The target is a DUF7455 domain-containing protein from Actinomycetes, possibly just one domain of it. The site combines a loop, strand residues and a helical surface. The binder is a nanobody of 124 residues, numbered sequentially along its chain. All structures and outcomes here are computed rather than measured, so real binding may differ.

Target sequence: MTTTASPDLTASALTAADRCDACGAQGYVRVLMDAGELIFCAHHARKHAETIDRVATHVHDETSKLYEPESAEA

Starting nanobody: QVQLQESGGGLVQTGGSLRLSCKASGRTSSILDVAWSRQAPGKQREFVASIDMGDGTTYYSGSVKGRFTVSRDNAKETVYLQMNDLKPEDSAVYYCAALGGLSYSDYSGILAYWGRGTQVTVSS

Predicted starting complex, target first:
Amino acid sequence: MTTTASPDLTASALTAADRCDACGAQGYVRVLMDAGELIFCAHHARKHAETIDRVATHVHDETSKLYEPESAEA
Amino acid sequence: QVQLQESGGGLVQTGGSLRLSCKASGRTSSILDVAWSRQAPGKQREFVASIDMGDGTTYYSGSVKGRFTVSRDNAKETVYLQMNDLKPEDSAVYYCAALGGLSYSDYSGILAYWGRGTQVTVSS
Repeated sequence: MTTTASPDLTASALTAADRCDACGAQGYVRVLMDAGELIFCAHHARKHAETIDRVATHVHDETSKLYEPESAEA
Repeated sequence: QVQLQESGGGLVQTGGSLRLSCKASGRTSSILDVAWSRQAPGKQREFVASIDMGDGTTYYSGSVKGRFTVSRDNAKETVYLQMNDLKPEDSAVYYCAALGGLSYSDYSGILAYWGRGTQVTVSS
């Protein structure tokens, strides 16, 4: 496996153990970069959106889960 | 660019206290969040505490809430982590990270700036 392949979204799935690097809340966005990865909650992903767009090699975004009534979180 | 330097680590007895500092220099006005994380040998890095550099909102992991306090100086150049009631499980290398804001012309390729870490060892 080379390091150039885009990650499989199911292989990158986020769980409750994945915590936002800015606040420790549940992570909903995984940002892959050459230097490594960061995980953000929806709030901090939005706060940093423009920088993420410039630096990420891949963004795995599960924020659609916040549309679901029983599982919606801020 | 932003440079970070952690300090204040050391050896301390159970129940003791330490204050860590994270001094940021360079283009610090672009920093939106400063976060402390820690990593013990053989373990994954974990979030400890953070502060929003705009409005001062603070966050804590459950394992440190009530014992640790994050704060900043008036010039927003230094962020502190006051660690009280230290326990052996708090032993780790502590890192600060600055999460950047917008700088289209100068901010290519860097979302986060990481410090080099400072060792905290809590003896029983």

At the outset, the target's loop, Asp21 to Gly24, meets binder Arg45, Phe47, Ser50, Tyr59 and Leu99. On the helical surface, target Lys47 forms salt bridges with binder Asp33 and Asp52, while the binder's CDR3 loop reaches target Glu50, Thr51 and Arg54. Binder Leu111 lies between the target's strands and helical surface. Each design below makes substitutions in the working design, the best so far, and is compared with it.

Q: What happens to the starting nanobody with Tyr59Lys + Gly101Leu?

A: Predicted binding is much weaker, and the variant cannot be placed reliably. Tyr59, in CDR2, had rested against target Cys23 and His44, and the backbone of Gly101, in CDR3, had hydrogen-bonded to target Thr51. Lysine lacks the flat ring and leucine restricts the backbone, so either could be responsible.

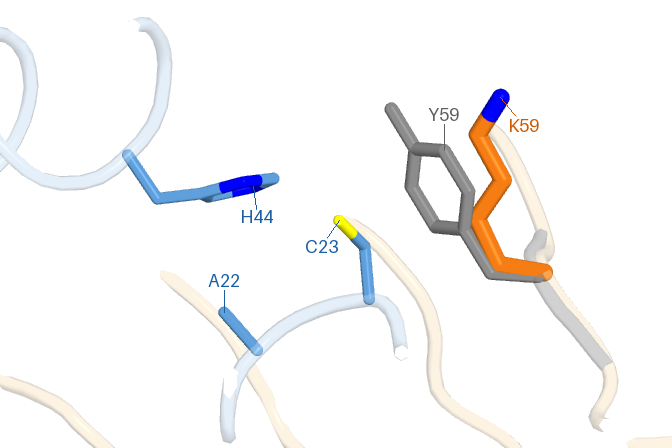
Tyr59Lys near target Ala22, Cys23 and His44, with the old side chain gray, the new one orange and target residues blue. These views use one predicted model apiece and draw its polar contacts as dashes; only those that persist from model to model count as bonds in the text.

Q: How does Tyr107Asn, in CDR3, fare?

A: Predicted binding is about the same, so the working design stands. The tyrosine lay against target Thr51, whereas asparagine hydrogen-bonds to target Arg54, which loses its packing with binder Tyr104. These changes may roughly cancel.

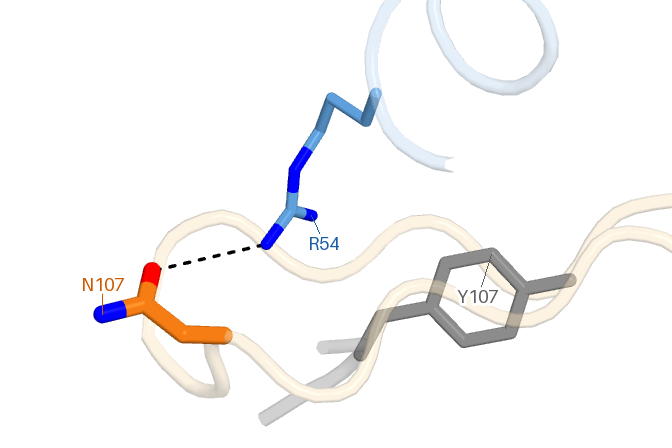
Tyr107Asn with target Arg54.

Q: What does Leu111Gln, also in CDR3, do?

A: It weakens predicted binding and leaves the pose uncertain. Leucine nestles among target Met33, Leu38, Phe40, His48 and Thr51. This largely hydrophobic patch probably offers little to glutamine's amide, which needs hydrogen-bond partners when buried.

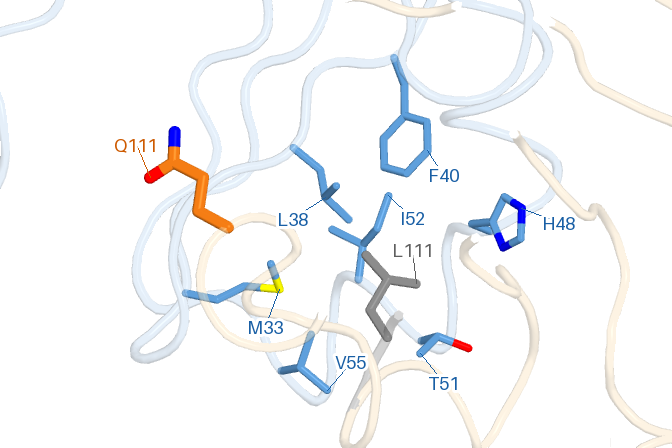
Leu111Gln among target Met33, Leu38, Phe40, His48, Thr51, Ile52 and Val55.

Q: What follows from Ser50Met, in CDR2?

A: Binding is predicted to be weaker, with no dependable arrangement of the chains. Serine hydrogen-bonds to the backbone of target Ala22. Methionine has no hydroxyl to do this and may be too long for the space.

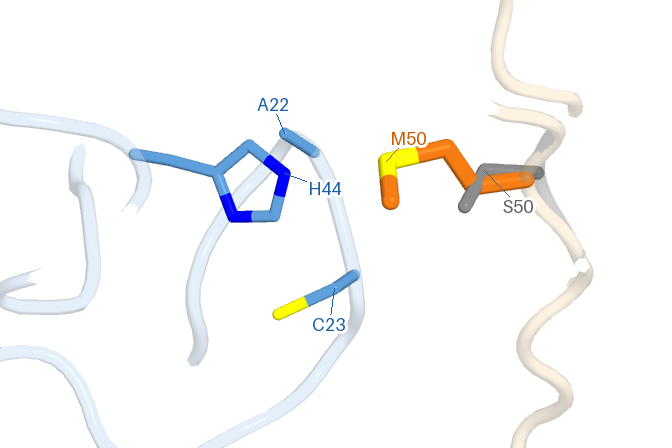
Ser50Met beside target Ala22, Cys23 and His44.

Q: How does Gly100Ile + Tyr107Gly, both in CDR3, compare?

A: Predicted binding is far weaker, and the binder's position is unresolved. Gly100 only grazed target His48 and Thr51, and Tyr107 leaned on Thr51. Branched isoleucine might crowd the interface, or the new glycine might loosen the loop. The pair does not separate these possibilities.

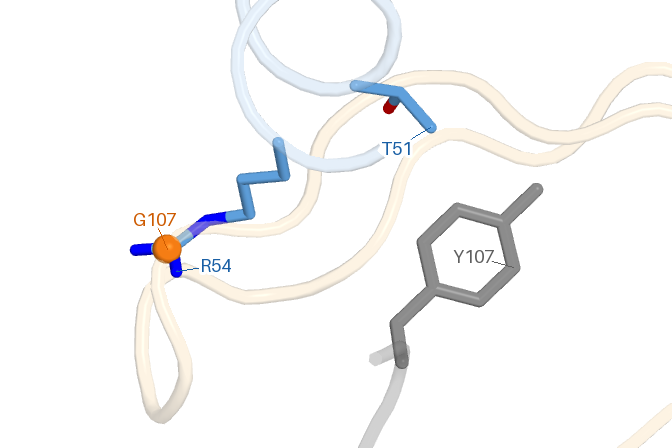
Tyr107Gly near target Thr51 and Arg54.

Q: What is the effect of Asp33Thr, in CDR1?

A: The result is weaker predicted binding, without a trustworthy pose. Aspartate sits against target Lys47, forms a salt bridge with it and hydrogen-bonds to target His48. Threonine is polar but neutral, so the missing charge is a likely cause.

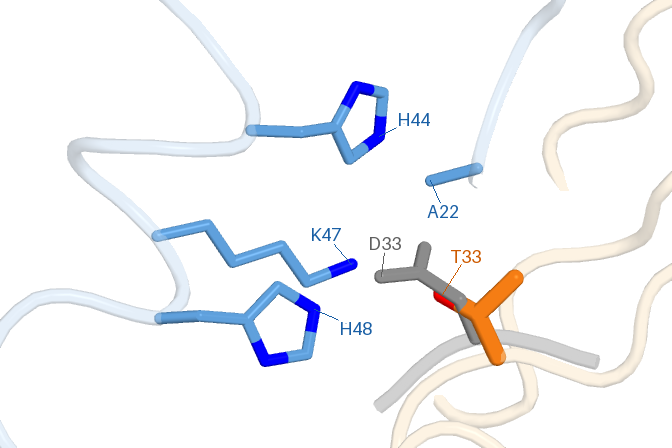
Asp33Thr with target Ala22, His44, Lys47 and His48.

Q: What about Leu99Asn, in CDR3?

A: Predicted binding becomes much weaker, and no clear docking emerges. Leucine contacted only target Ala22, but the hydrophobic target residues Leu38 and Phe40 are nearby. A polar amide probably suits these surroundings poorly.

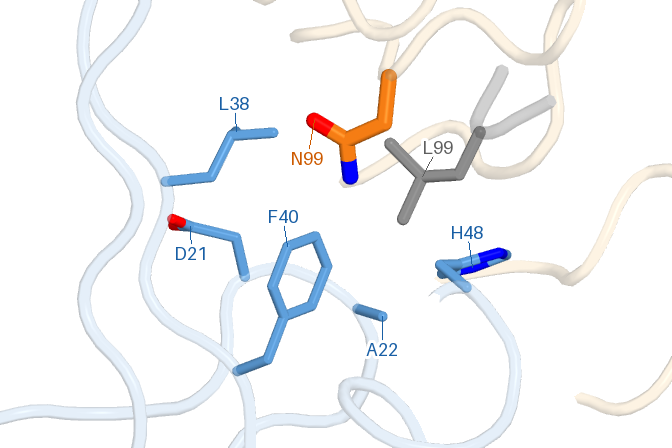
Leu99Asn near target Asp21, Ala22, Leu38, Phe40 and His48.

Q: How does the design with Ser50Arg do?

A: Its predicted binding is far weaker, and its placement is doubtful. Arginine can donate hydrogen bonds, but it is much longer than the serine that bonded to the backbone of target Ala22. Together with methionine, it suggests a position with little spare room.

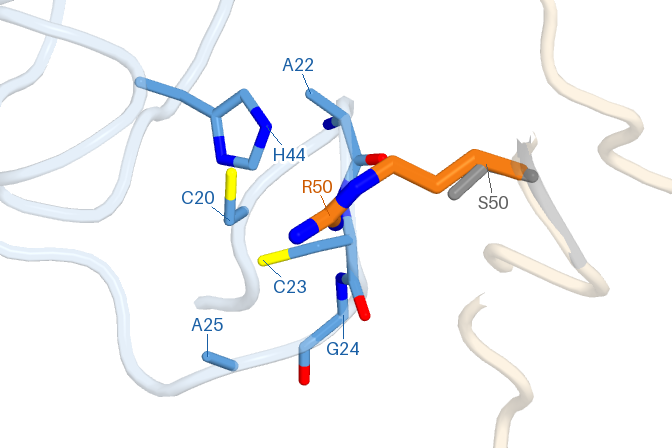
Ser50Arg beside target Cys20, Ala22, Cys23, Gly24, Ala25 and His44.

Q: What does Leu99Phe bring?

A: Predicted binding is stronger, and this becomes the working design. Where leucine reached only target Ala22, phenylalanine also contacts target Asp21, Leu38 and Phe40. The broad ring seems to fill the space between loop and strands, outweighing the lost packing of binder Tyr104 against target Glu50.

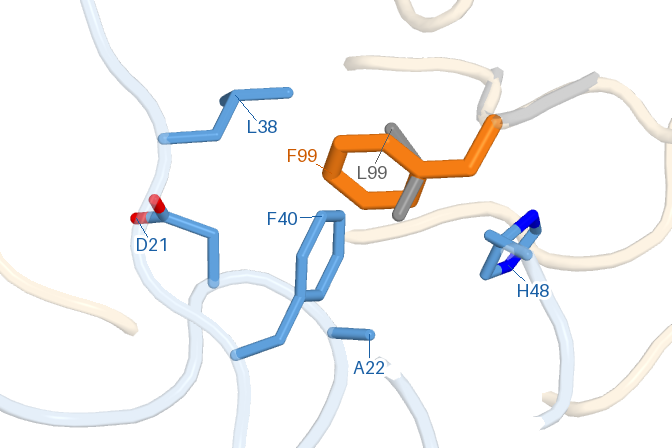
Leu99Phe near target Asp21, Ala22, Leu38, Phe40 and His48.

Q: With Phe99 in place, what comes of Tyr107Glu + Ile110Lys, in CDR3?

A: The pair strengthens predicted binding, and both substitutions are carried forward. Tyr107 by now has no lasting contact with the target, nor does the glutamate. Lys110, like the isoleucine, only brushes target Thr51 and Val55. The contacts do not explain the gain, and neither substitution can be credited alone.

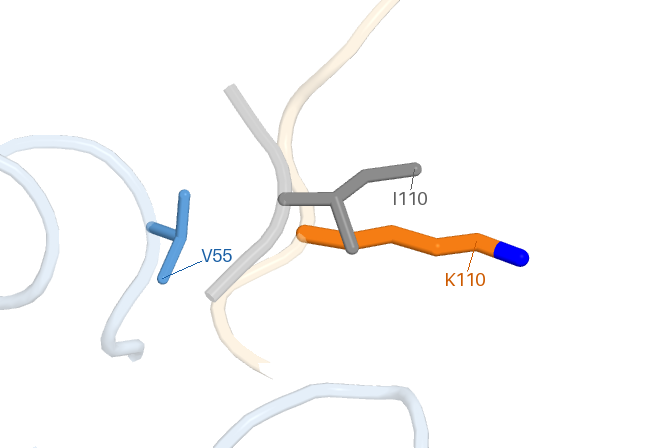
Ile110Lys near target Val55.

Q: What if Phe99Leu restores the original residue?

A: Predicted binding is weaker, so Phe99 stays. In this background the ring touches target Asp21, Ala22 and Leu38, while leucine keeps only Ala22. The reversal supports the inference that the ring's wider reach is useful.

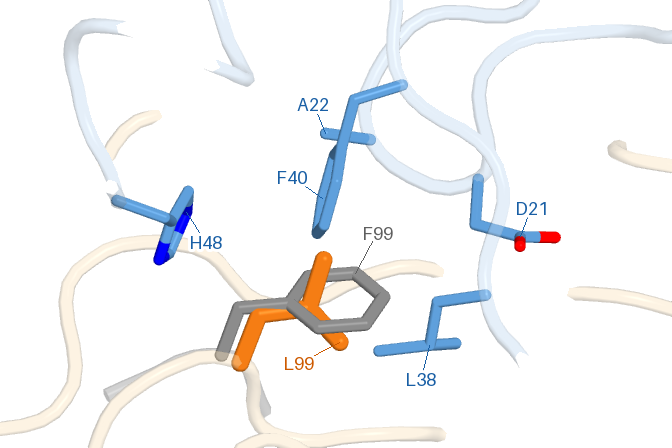
Phe99Leu near target Asp21, Ala22, Leu38, Phe40 and His48.

Q: What results from Gly100Lys + Leu111His?

A: Much weaker binding is predicted, and the binder shifts on the target. Gly100 had a backbone hydrogen bond to target His48, but lysine makes no persistent contact. Leu111 had touched target Met33, Leu38, Phe40, His48, Thr51 and Ile52, of which histidine retains only Leu38.

Elsewhere, binder Leu32 leaves target Lys47, binder Phe47 leaves target Ala22, and the salt bridge from binder Arg45 to target Asp21 breaks. Binder Asp33 gains a hydrogen bond to target His44, and binder Leu102 moves onto target Leu38 and Phe40, evidently without compensating. A more polar residue at 111 may be the trouble, as with glutamine, but the lysine could contribute too.

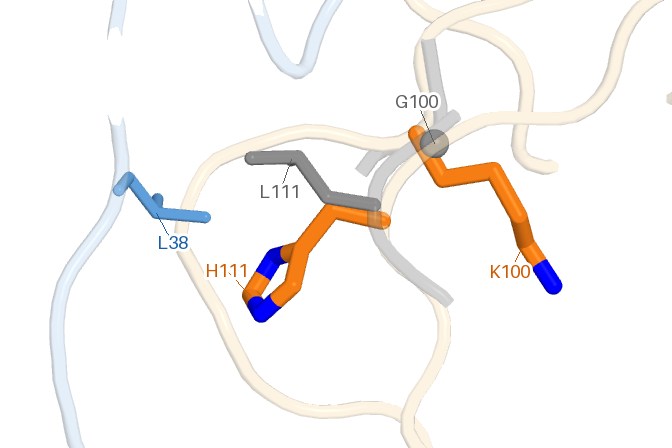
Leu111His + Gly100Lys with target Leu38.

Q: How does Gly100Ala compare?

A: Binding is predicted to be stronger, and Ala100 joins the working design. Both residues make the same backbone hydrogen bond to target His48, so no new contact accounts for this. Alanine may steady the loop while adding little bulk.

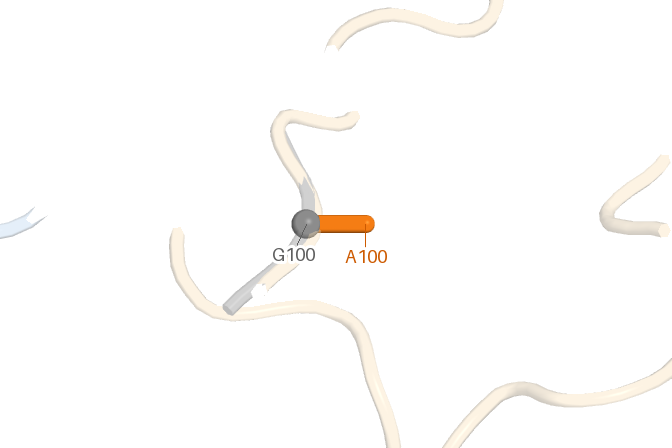
Gly100Ala, with no target residue close enough to draw.

Q: What does Ser103Gly, in CDR3, do?

A: It leaves predicted binding essentially unchanged and is not kept. Neither residue holds a contact with the target, so the hydroxyl appears dispensable.

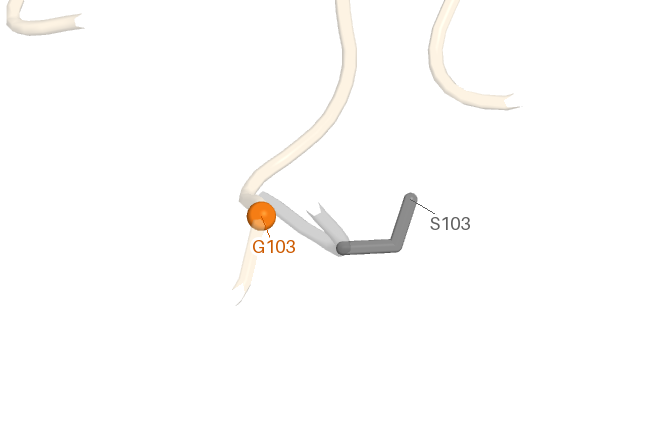
Ser103Gly, with no target residue within drawing range.

Q: How does Asp52Glu + Lys110Ser fare?

A: Predicted binding is weaker. Glu52, in CDR2, preserves the salt bridge to target Lys47 and adds a hydrogen bond to target His44, and binder Phe99 gains contact with target Phe40. Serine, like Lys110, just skims target Thr51. These contacts do not explain the loss, which could come from the longer acid or from removing the lysine.

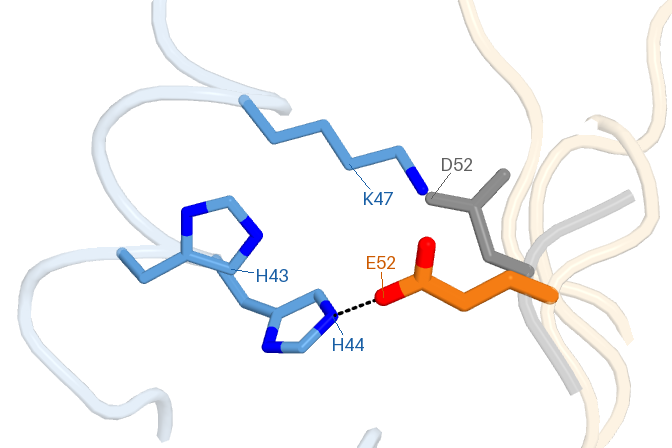
Asp52Glu with target His43, His44 and Lys47.

Q: What happens with Ser105Asp, in CDR3?

A: There is little difference in predicted binding, and the working design stays. Serine was in marginal contact with target Arg54, and aspartate forms no lasting interaction. An acid near an arginine does not guarantee a salt bridge.

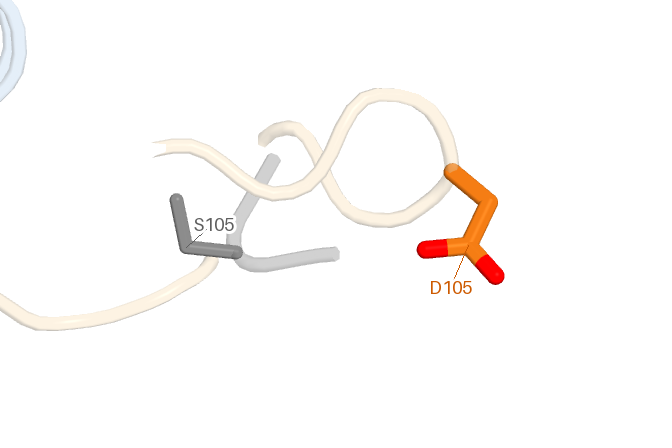
Ser105Asp, with no target residue near enough to show.

Q: What is the outcome of Asp52Tyr?

A: Predicted binding is much weaker, and the complex cannot be modelled with confidence. Tyrosine removes the charge that paired with target Lys47 and adds a bulky ring. Both changes plausibly hurt.

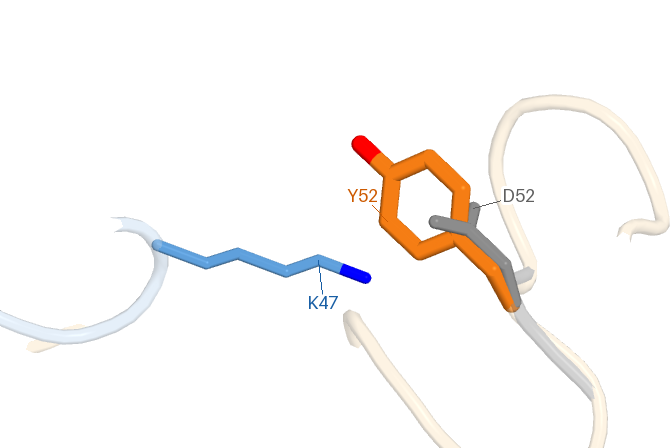
Asp52Tyr beside target Lys47.

Q: What does Asp33Asn + Gly109Ser do?

A: The pair gives far weaker predicted binding. Asparagine hydrogen-bonds to target Lys47 and His48 but loses aspartate's salt bridge and packing with Lys47. Ser109, in CDR3, grazes target Val55 as glycine did, and binder Phe99 picks up target Phe40. The lost charge is a likely cause, consistent with Asp33Thr, although an effect of serine on the loop cannot be excluded.

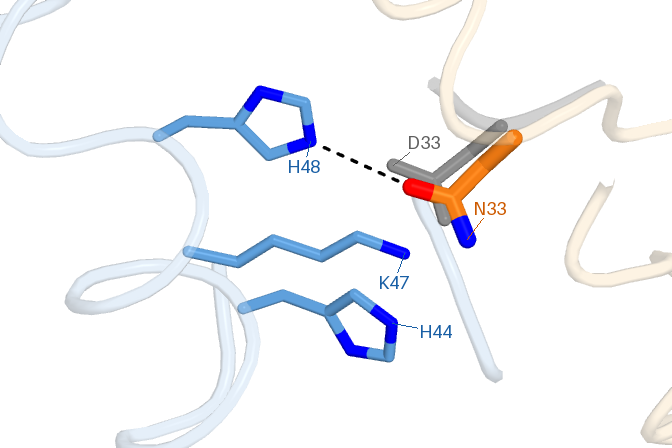
Asp33Asn with target His44, Lys47 and His48.

The best design overall carries Leu99Phe + Gly100Ala + Tyr107Glu + Ile110Lys. Its predicted binding is much stronger than that of the start, and its modelled interface is moderately confident.

Final nanobody: QVQLQESGGGLVQTGGSLRLSCKASGRTSSILDVAWSRQAPGKQREFVASIDMGDGTTYYSGSVKGRFTVSRDNAKETVYLQMNDLKPEDSAVYYCAAFAGLSYSDESGKLAYWGRGTQVTVSS

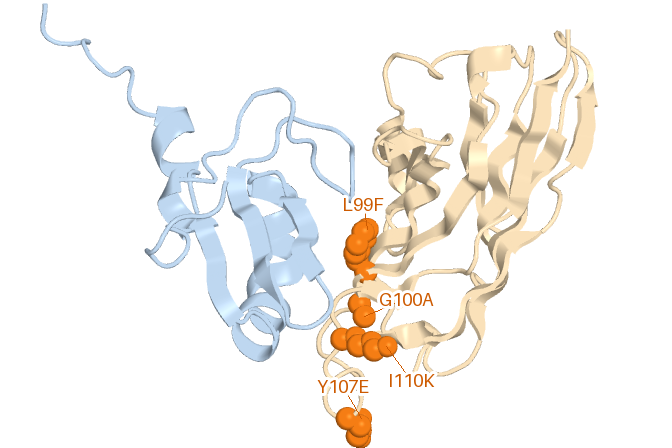
The whole final complex, with the target pale blue, the binder pale orange and side chains that differ from the start as orange spheres.

For this target, the predictions favor aspartates at binder positions 33 and 52, both paired with target Lys47. They favor hydrophobic side chains facing the strands: phenylalanine at binder 99, spanning target Asp21, Ala22 and Leu38, and leucine at binder 111, against target Met33, Leu38 and Phe40. Small residues suit binder positions 50 and 100, where serine bonds to the backbone of target Ala22 and alanine's backbone bonds to target His48.

Around this core, binder Phe47 and Tyr59 cover the target's loop, binder Leu32 and Leu102 lie along its helical surface, and binder Asp106 pairs with target Arg54, though none was varied alone. Binder Glu107 and Lys110 are favored as a pair, while positions 103 and 105 tolerate the substitutions tried. The predictions argue against neutral residues at binder 33, tyrosine at 52, long side chains at 50, and polar ones at 99 or 111. Bulk at 100 is also suspect, but was tested only alongside other substitutions.